Reading a nanobody interface with MazG

A tyrosine sits on a strand of our target, offering a binder both a ring to lean on and a hydroxyl to hydrogen-bond with. The target is an NTP pyrophosphohydrolase MazG putative catalytic core domain-containing protein, and the binder is a nanobody. Every structure and binding outcome here is computed, and none is measured.

The target sequence: MDLKEIQERNYQATVKRGLITAATTFDDFIDKIKEETLELIYSAEIDIRSGDIKYMFDELELSDIIITCFNMAKYYDIDIQKALEEKTLINETR

The starting nanobody: DVQLQESGGGSVQAGGSLTLSCTASGLEIILLVMGWYRQAPGKERELIATIAVGGKASYKDSVQGRFIITRDNTGDNTKSTVTLQMNRLKPEDTAVYYCNTENMITREQTWGQGTRVTVSS

Here is the predicted structure of the unmutated complex.
């Protein structure tokens, strides 16, 4: 399953649950990104038994942040693939 | 900036208990790993207990099962208080105990002034 299909399937599931509607605002998306970021932070674990500090976190919470950004891009008709490609070229030529 | 306020400590007979407390206040408190280091006379400072904002703790083997670290965050995320309950204390636990915070992203650390703990036989 490619990223475009992942984006589309997640967007439709989110709309079906009533979590994105015609009344959804920019601030609603920002609030959701903040919420998913907090969930990632709260998933953090630290292991000191090895003598080193090891940070671990829940990779599914990281995925939720990406999916939220994909849903926002879909809602605002942003071609996220094109934006990512353009940004990649900019970063490689810095 | 992160501000730390430490309390607790003192002298106790072997087998006794003590509680240390440390309150961190400032910006980005939810990004802080909090915990204690200790330094015994003539030894290097060692990390003995840590706790993340979600309440998950990790311990050095030498204190595992005897020390309990807990963390209470205020609802507005402007302060976090960690508590170290030290049980079944031994003379080798005698040290200065330093509260520490480390920002998970920047790795910047803030240190307390230290709290003396003396365990007599």
């Amino acid at each position: 399953m490619d990223l475009k299909e992942i984006q589309e399937r997640n967007y439709q599931a989110t709309v079906k649950r009533g979590l994105i509607t015609a009344a959804t605002t920019f601030d609603d998306f920002i609030d959701k990104i903040k919420e998913e970021t907090l969930e990632l932070i709260y998933s953090a674990e630290i292991d000191i038994r090895s003598g080193d500090i090891k940070y671990m976190f829940d990779e599914l919470e990281l995925s939720d942040i990406i999916i939220t950004c994909f849903n926002m891009a879909k809602y605002y008709d942003i071609d996220i693939q094109k934006a990512l490609e353009e940004k990649t070229l900019i970063n490689e030529t810095r | 900036d992160v501000q730390l306020q430490e309390s607790g400590g003192g002298s106790v007979q072997a087998g006794g208990s003590l509680t240390l407390s440390c309150t961190a206040s400032g910006l980005e408190i939810i990004l802080l790993v909090m915990g204690w280091y200790r330094q015994a006379p003539g030894k290097e400072r060692e990390l003995i207990a840590t706790i993340a904002v979600g309440g998950k703790a990790s311990y050095k083997d030498s204190v595992q099962g005897r020390f309990i670290i807990t963390r209470d965050n205020t609802g507005d995320n402007t302060k976090s208080t960690v508590t170290l309950q030290m049980n079944r204390l031994k003379p080798e636990d005698t040290a200065v105990y330093y509260c520490n915070t480390e920002n998970m992203i920047t790795r910047e650390q803030t240190w307390g002034q230290g709290t003396r703990v003396t365990v007599s036989s």

Numbering runs sequentially along each chain, without an antibody scheme, making our tyrosine Y55. All mutations are in the binder. Each mutant faces the parent sequence, the best design so far, and replaces it only by doing better.

Is A to R at position 52, with N to Q at 103 and M to I at 104, a neutral change? No, it is predicted to be detrimental. In the parent sequence, CDR2's A52 grazes target A44 and I46, while in CDR3 N103 has no steady partner and M104 rests on target A44 and Y55. The mutant cannot be placed reliably, so we cannot assign blame.

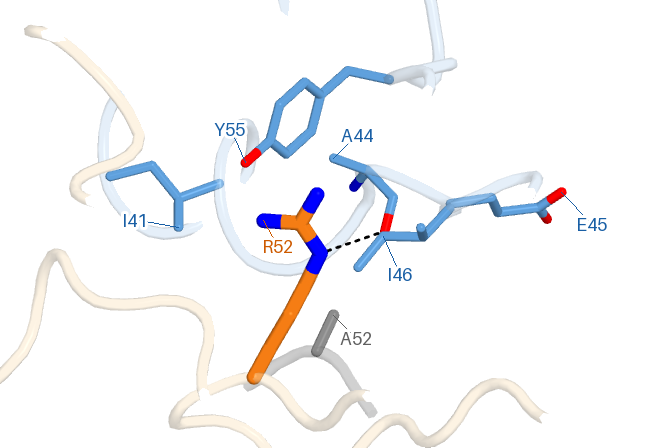
A to R at position 52, old side chain gray and new orange, with target A44, I46 and Y55 in blue. In every panel, a dashed line is a polar contact in that particular model; a bond that most other predictions lack is treated as absent in the text.

How do K to R at position 56, S to G at 58 and E to I at 102 alter recognition? Predicted recognition is about unchanged. The original residues supply, respectively, a salt bridge to target E45 and hydrogen bonds to the target's I48 backbone and Y55. With the mutant's placement uncertain, this tolerance goes unexplained.

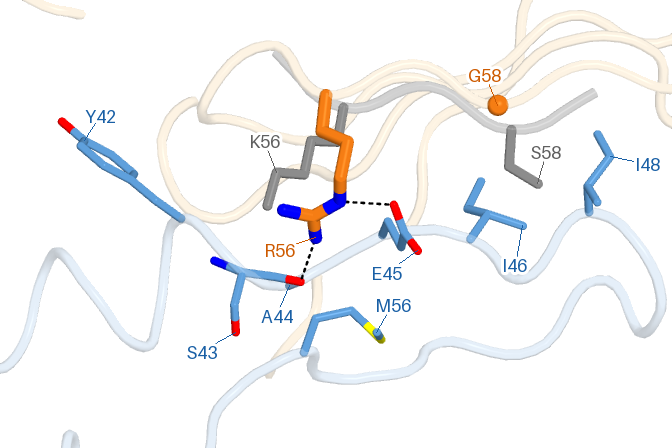
K to R at position 56 and S to G at 58, near target E45, I46 and I48.

After V to S at position 33, how well does the nanobody bind? Less well, the model predicts. This CDR1 valine lies against target I46 and Y55. No dependable structure emerges, but this parent sequence may need that nonpolar contact.

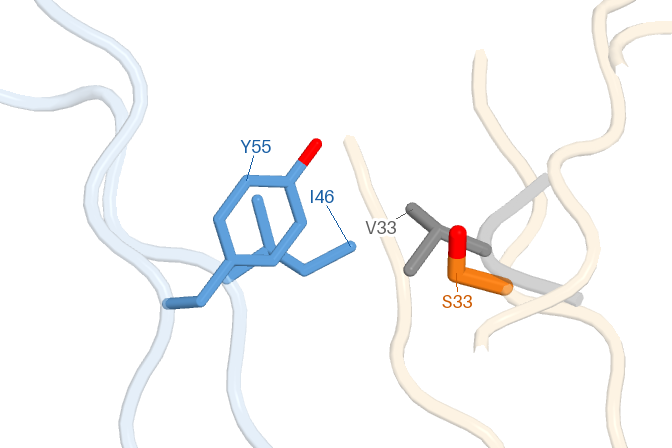
V to S at position 33, with target I46 and Y55.

In what direction would L to P at position 31, S to R at 58 and Y to V at 59 move binding? Downward, by prediction. Binder L31 touches target I41, S58 bonds to the target's backbone, and Y59 brushes target I48 and R49. Proline could distort CDR1, or arginine crowd the strand, but the new geometry is unresolved.

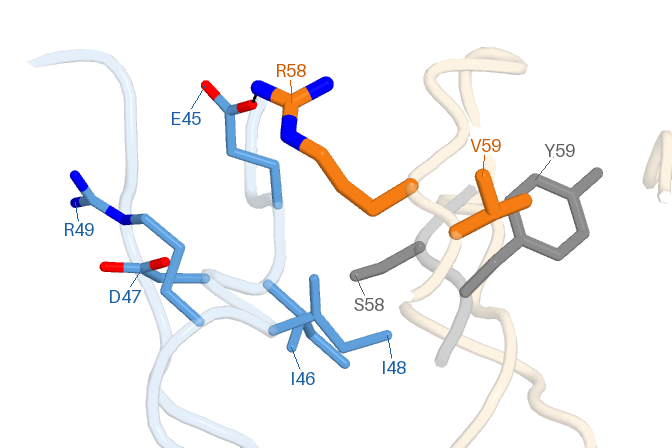
S to R at position 58 and Y to V at 59, beside target D47, I48 and R49.

Can you tell me whether V to Y at position 53, G to F at 54 and K to T at 56 make binding more or less avid? Less avid, as modelled. Binder V53 meets the target helix at I41 and Y42, G54 skims Y42, and K56 pairs with target E45. Two new rings may overfill this space, though no trustworthy complex shows it.

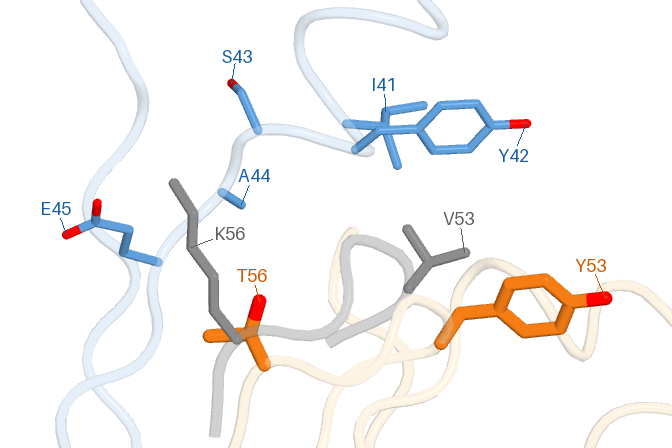
K to T at position 56 and V to Y at 53, with target I41, Y42 and E45.

Is binding preserved, improved or reduced following V to Y at position 33, A to F at 52 and E to R at 102? Predicted binding is reduced. All three side chains grow around target I46 and Y55, and one reverses charge. Crowding is plausible, but their arrangement is uncertain.

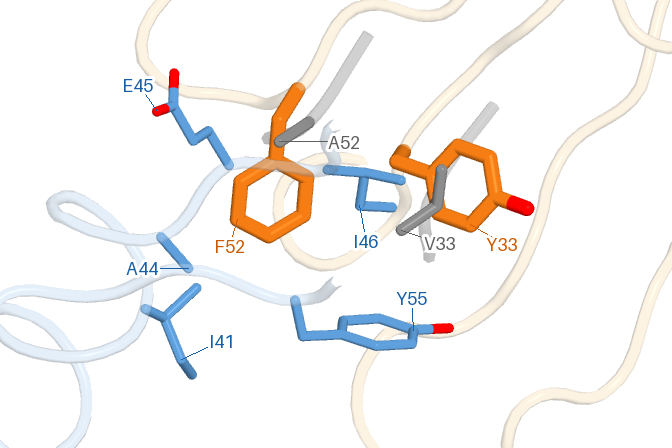
A to F at position 52 and V to Y at 33, near target A44, I46 and Y55.

Is it neutral to combine G to F at position 54, Y to H at 59 and R to Y at 107? No, the computed effect is harmful. The first two positions only skirt the target, whereas binder R107 leans on target Y55. Lacking a reliable structure, we cannot separate their effects.

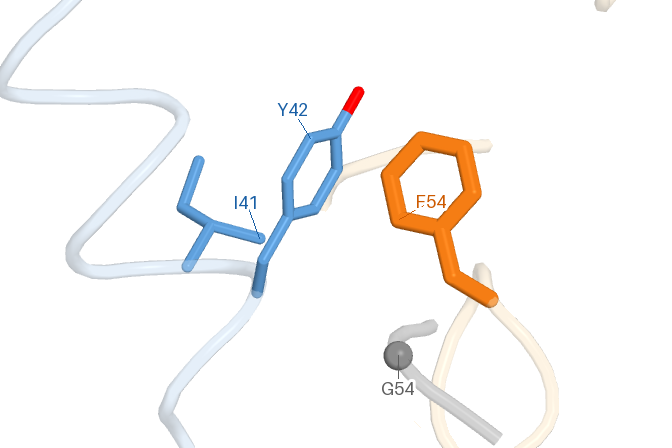
G to F at position 54, beside target I41 and Y42.

How does E to Q at position 102 alone alter recognition? It worsens in the model. Binder E102 hydrogen-bonds to target Y55. Glutamine keeps the shape without the charge and could still bond, so with no settled placement the contacts leave this unexplained.

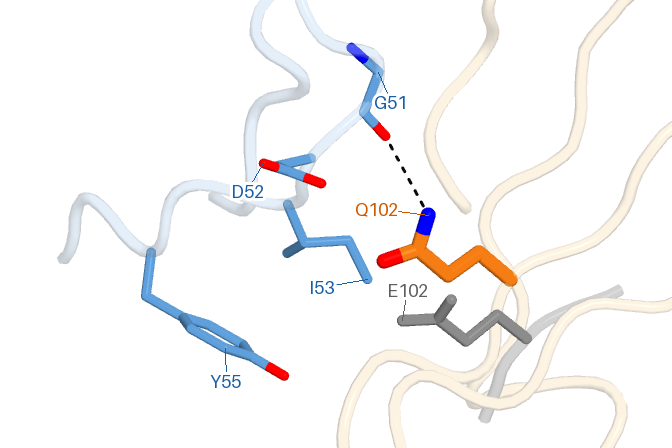
E to Q at position 102, with target I53 and Y55.

After V to L at position 33, how well should the nanobody bind? We expect less well than before. Leucine is nonpolar too, but longer and differently branched, and it yields no convincing complex. Greasiness alone seems insufficient beside target I46 and Y55.

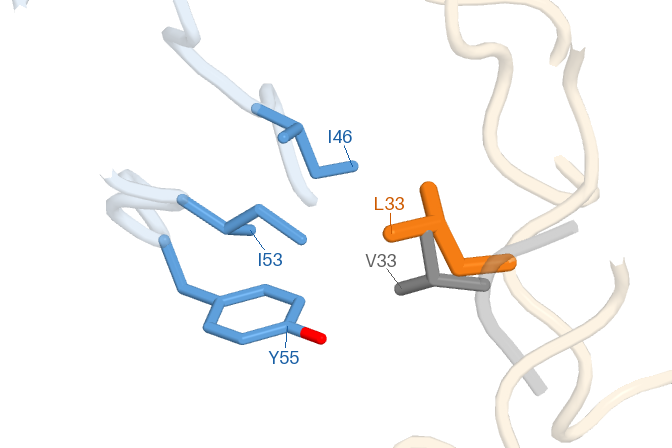
V to L at position 33, among target I46, I53 and Y55.

Which way would V to M at position 53 move binding? The prediction points downward. Compact valine may suit target I41 and Y42 better than long, flexible methionine, although we cannot say where the methionine settles.

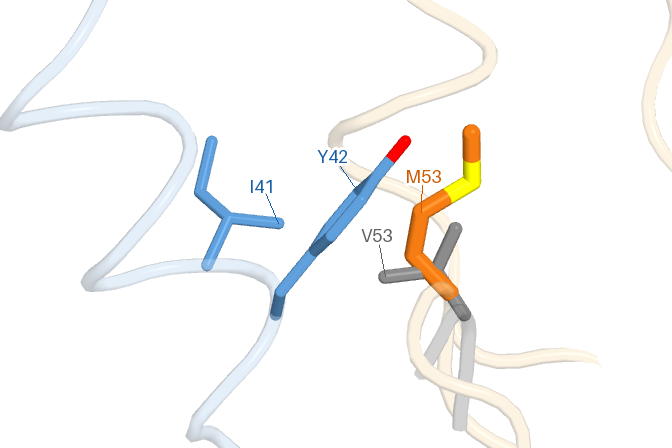
V to M at position 53, with target I41 and Y42.

Does a mutant with A to R at position 52, M to V at 104 and R to Y at 107 bind more or less avidly? Less avidly, the model says. It replaces two partners of target Y55 and adds a charge where alanine grazes target A44 and I46. Any of these could hurt, and no firm structure decides among them.

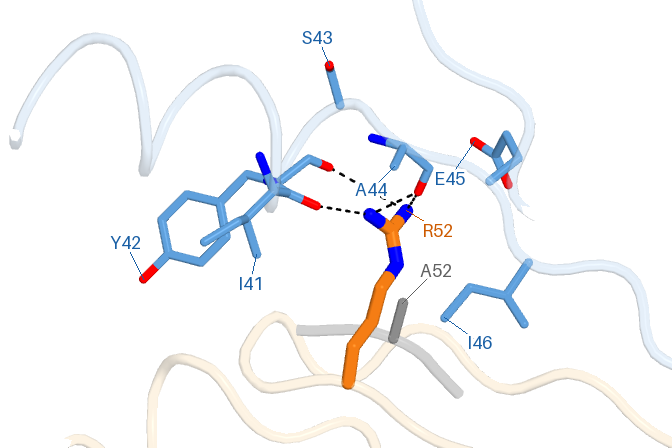
A to R at position 52, near target A44, E45 and I46.

Is binding preserved, improved or reduced following K to S at position 56? It is predicted to improve greatly, and this mutant becomes the parent sequence. The salt bridge to target E45 goes, but serine still touches E45 and hydrogen-bonds to the backbone of target I46. Binder A52 and S58 now also meet I46, and binder V33 reaches target I53. The short side chain probably lets CDR2 settle closer to the strand, which can outweigh an exposed charge pair.

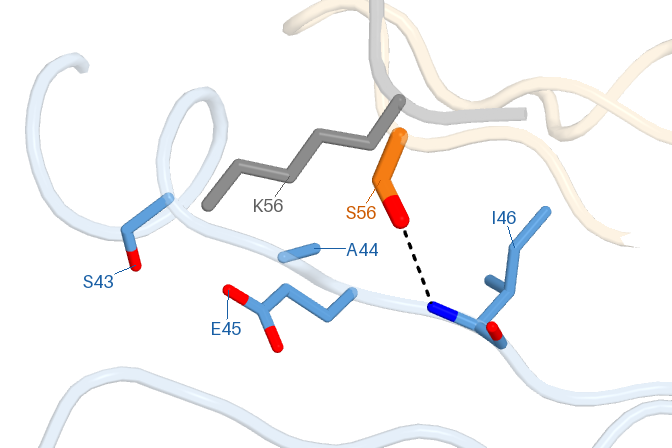
K to S at position 56, beside target E45 and I46.

Are L to K at position 31, V to I at 53 and S to A at 56 neutral together? No, they are predicted to be severely detrimental. Alanine lacks the hydroxyl that may secure the backbone of target I46, lysine brings charge toward target I41, and isoleucine adds bulk by the helix. Without a credible complex, each remains a suspect.

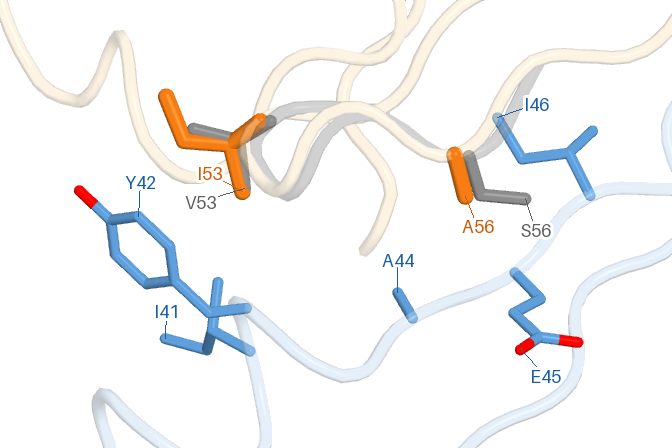
S to A at position 56 and V to I at 53, with target I41, Y42, E45 and I46.

How does V to S at position 33 alter recognition in this parent sequence? Predicted recognition improves, and we keep the mutation. Valine touches target I46, I53 and Y55; serine retains only Y55 but hydrogen-bonds to it, while binder T50 picks up target I46. Recall that this mutation hurts alongside binder K56. Perhaps S56 seats the nanobody where the new hydroxyl can find its partner.

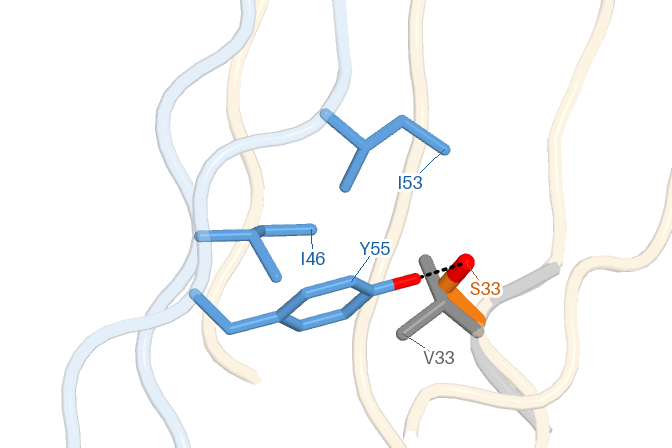
V to S at position 33, among target I46, I53 and Y55.

After Y to G at position 59, how well does the nanobody bind? Far less well, by prediction, and with no reliable placement. Binder Y59 hardly reaches target I48 and R49, so direct contact does not explain the drop. The tyrosine may support CDR2, which flexible glycine would loosen.

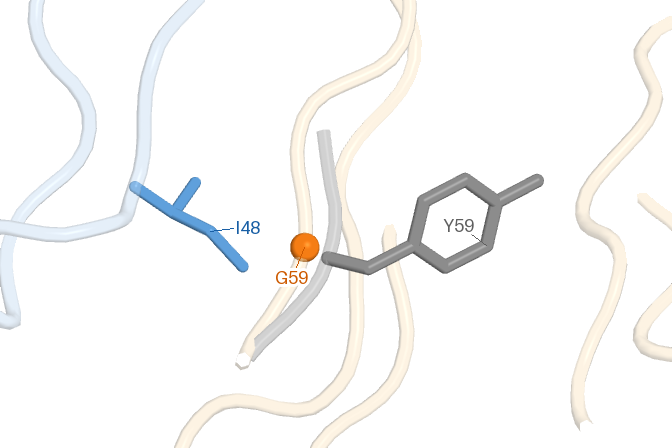
Y to G at position 59, laid onto the parent sequence's pose beside target I48.

In what direction, if any, would E to Q at position 102 now move binding? Computed binding stays about put, so glutamate remains. Both residues touch target I53 and hydrogen-bond to target Y55. Glutamine also rests against Y55, while binder R107 loses a hydrogen bond to the target's I53 backbone, possibly an even trade.

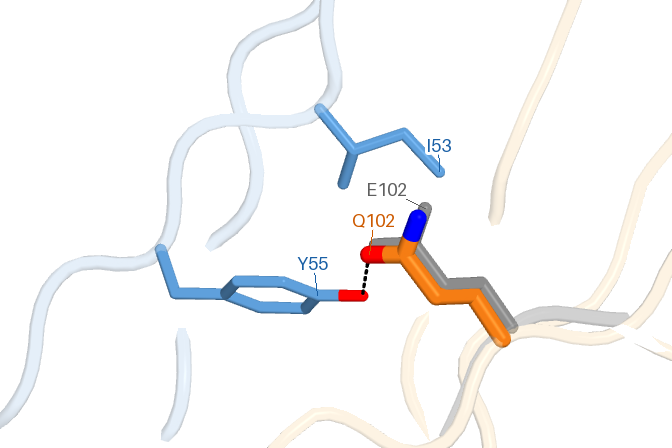
E to Q at position 102, beside target I53 and Y55.

Would you expect more or less avid binding from T to K at position 50, A to L at 52 and E to Q at 102? More avid, the model predicts, and all three are kept. Where alanine meets only target I46, leucine spans A44, E45, I46 and Y55. Binder K50 holds target I46 and I48, presumably through its hydrocarbon stem, and Q102 bonds to and lies against target Y55; both positions give up target I53. On the helix, binder V53 and M104 leave target I41, and binder N77 loses a hydrogen bond to target Y42. Leucine's reach is a tempting explanation, but no mutant isolates it.

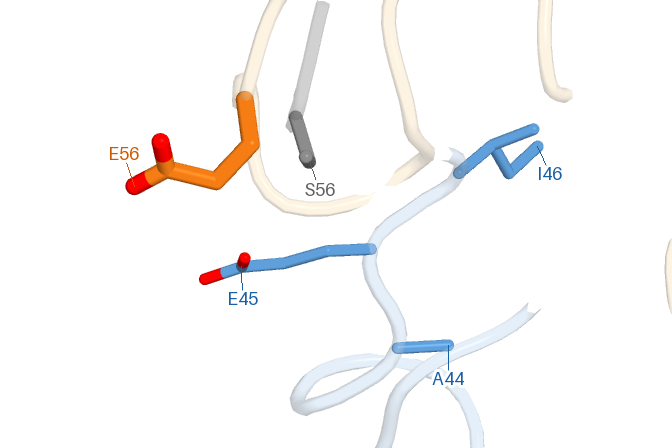
S to E at position 56, beside target A44, E45 and I46.



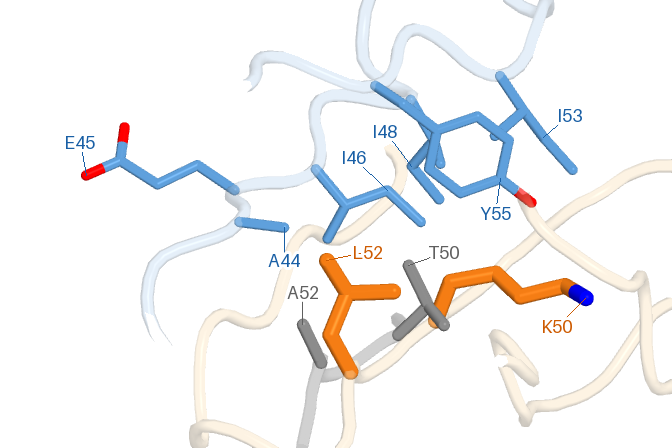
A to L at position 52 and T to K at 50, with target A44, I46, I48 and Y55.

One comparison belongs just before that three-part change, on the parent sequence that still has T50, A52 and E102. Is binding preserved, improved or reduced following I to T at position 30, S to E at 56 and Y to S at 59? It is predicted to fall sharply, and none of these is kept. Binder I30 rests on target I41 and Y42, and S56 bonds to the target's I46 backbone. Glutamate may be repelled by target E45, and the ring at binder position 59 is gone again, but no dependable structure tells these apart.

The best design overall carries S33, K50, L52, S56 and Q102, and is predicted to bind far better than the start, with a confidently modelled interface.

Its sequence: DVQLQESGGGSVQAGGSLTLSCTASGLEIILLSMGWYRQAPGKERELIAKILVGGSASYKDSVQGRFIITRDNTGDNTKSTVTLQMNRLKPEDTAVYYCNTQNMITREQTWGQGTRVTVSS

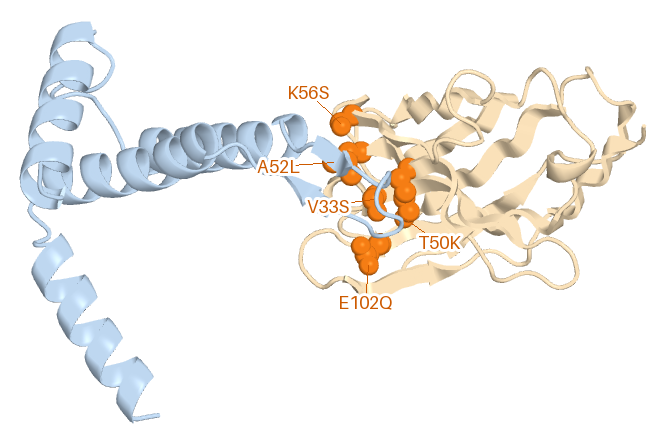
The whole final complex, target pale blue and binder pale orange, with side chains that differ from the start as orange spheres.

So what does this target want? The predictions favor small polar residues at binder positions 56 and 58, hydrogen-bonding to the backbone of target I46 and I48. With S56 in place, they favor surrounding target Y55 with hydrogen bonds from serine at 33 and glutamine or glutamate at 102, plus packing from binder M104 and R107. They favor hydrocarbon over the target's I46 and I48, from binder L47 and the jointly introduced K50 and L52, and aliphatic residues at binder positions 30, 31 and 53 against the helix. They disfavor removing binder Y59, enlarging the side chains at 33 or 53, and the combinations that put arginine or phenylalanine at 52 or glutamate at 56.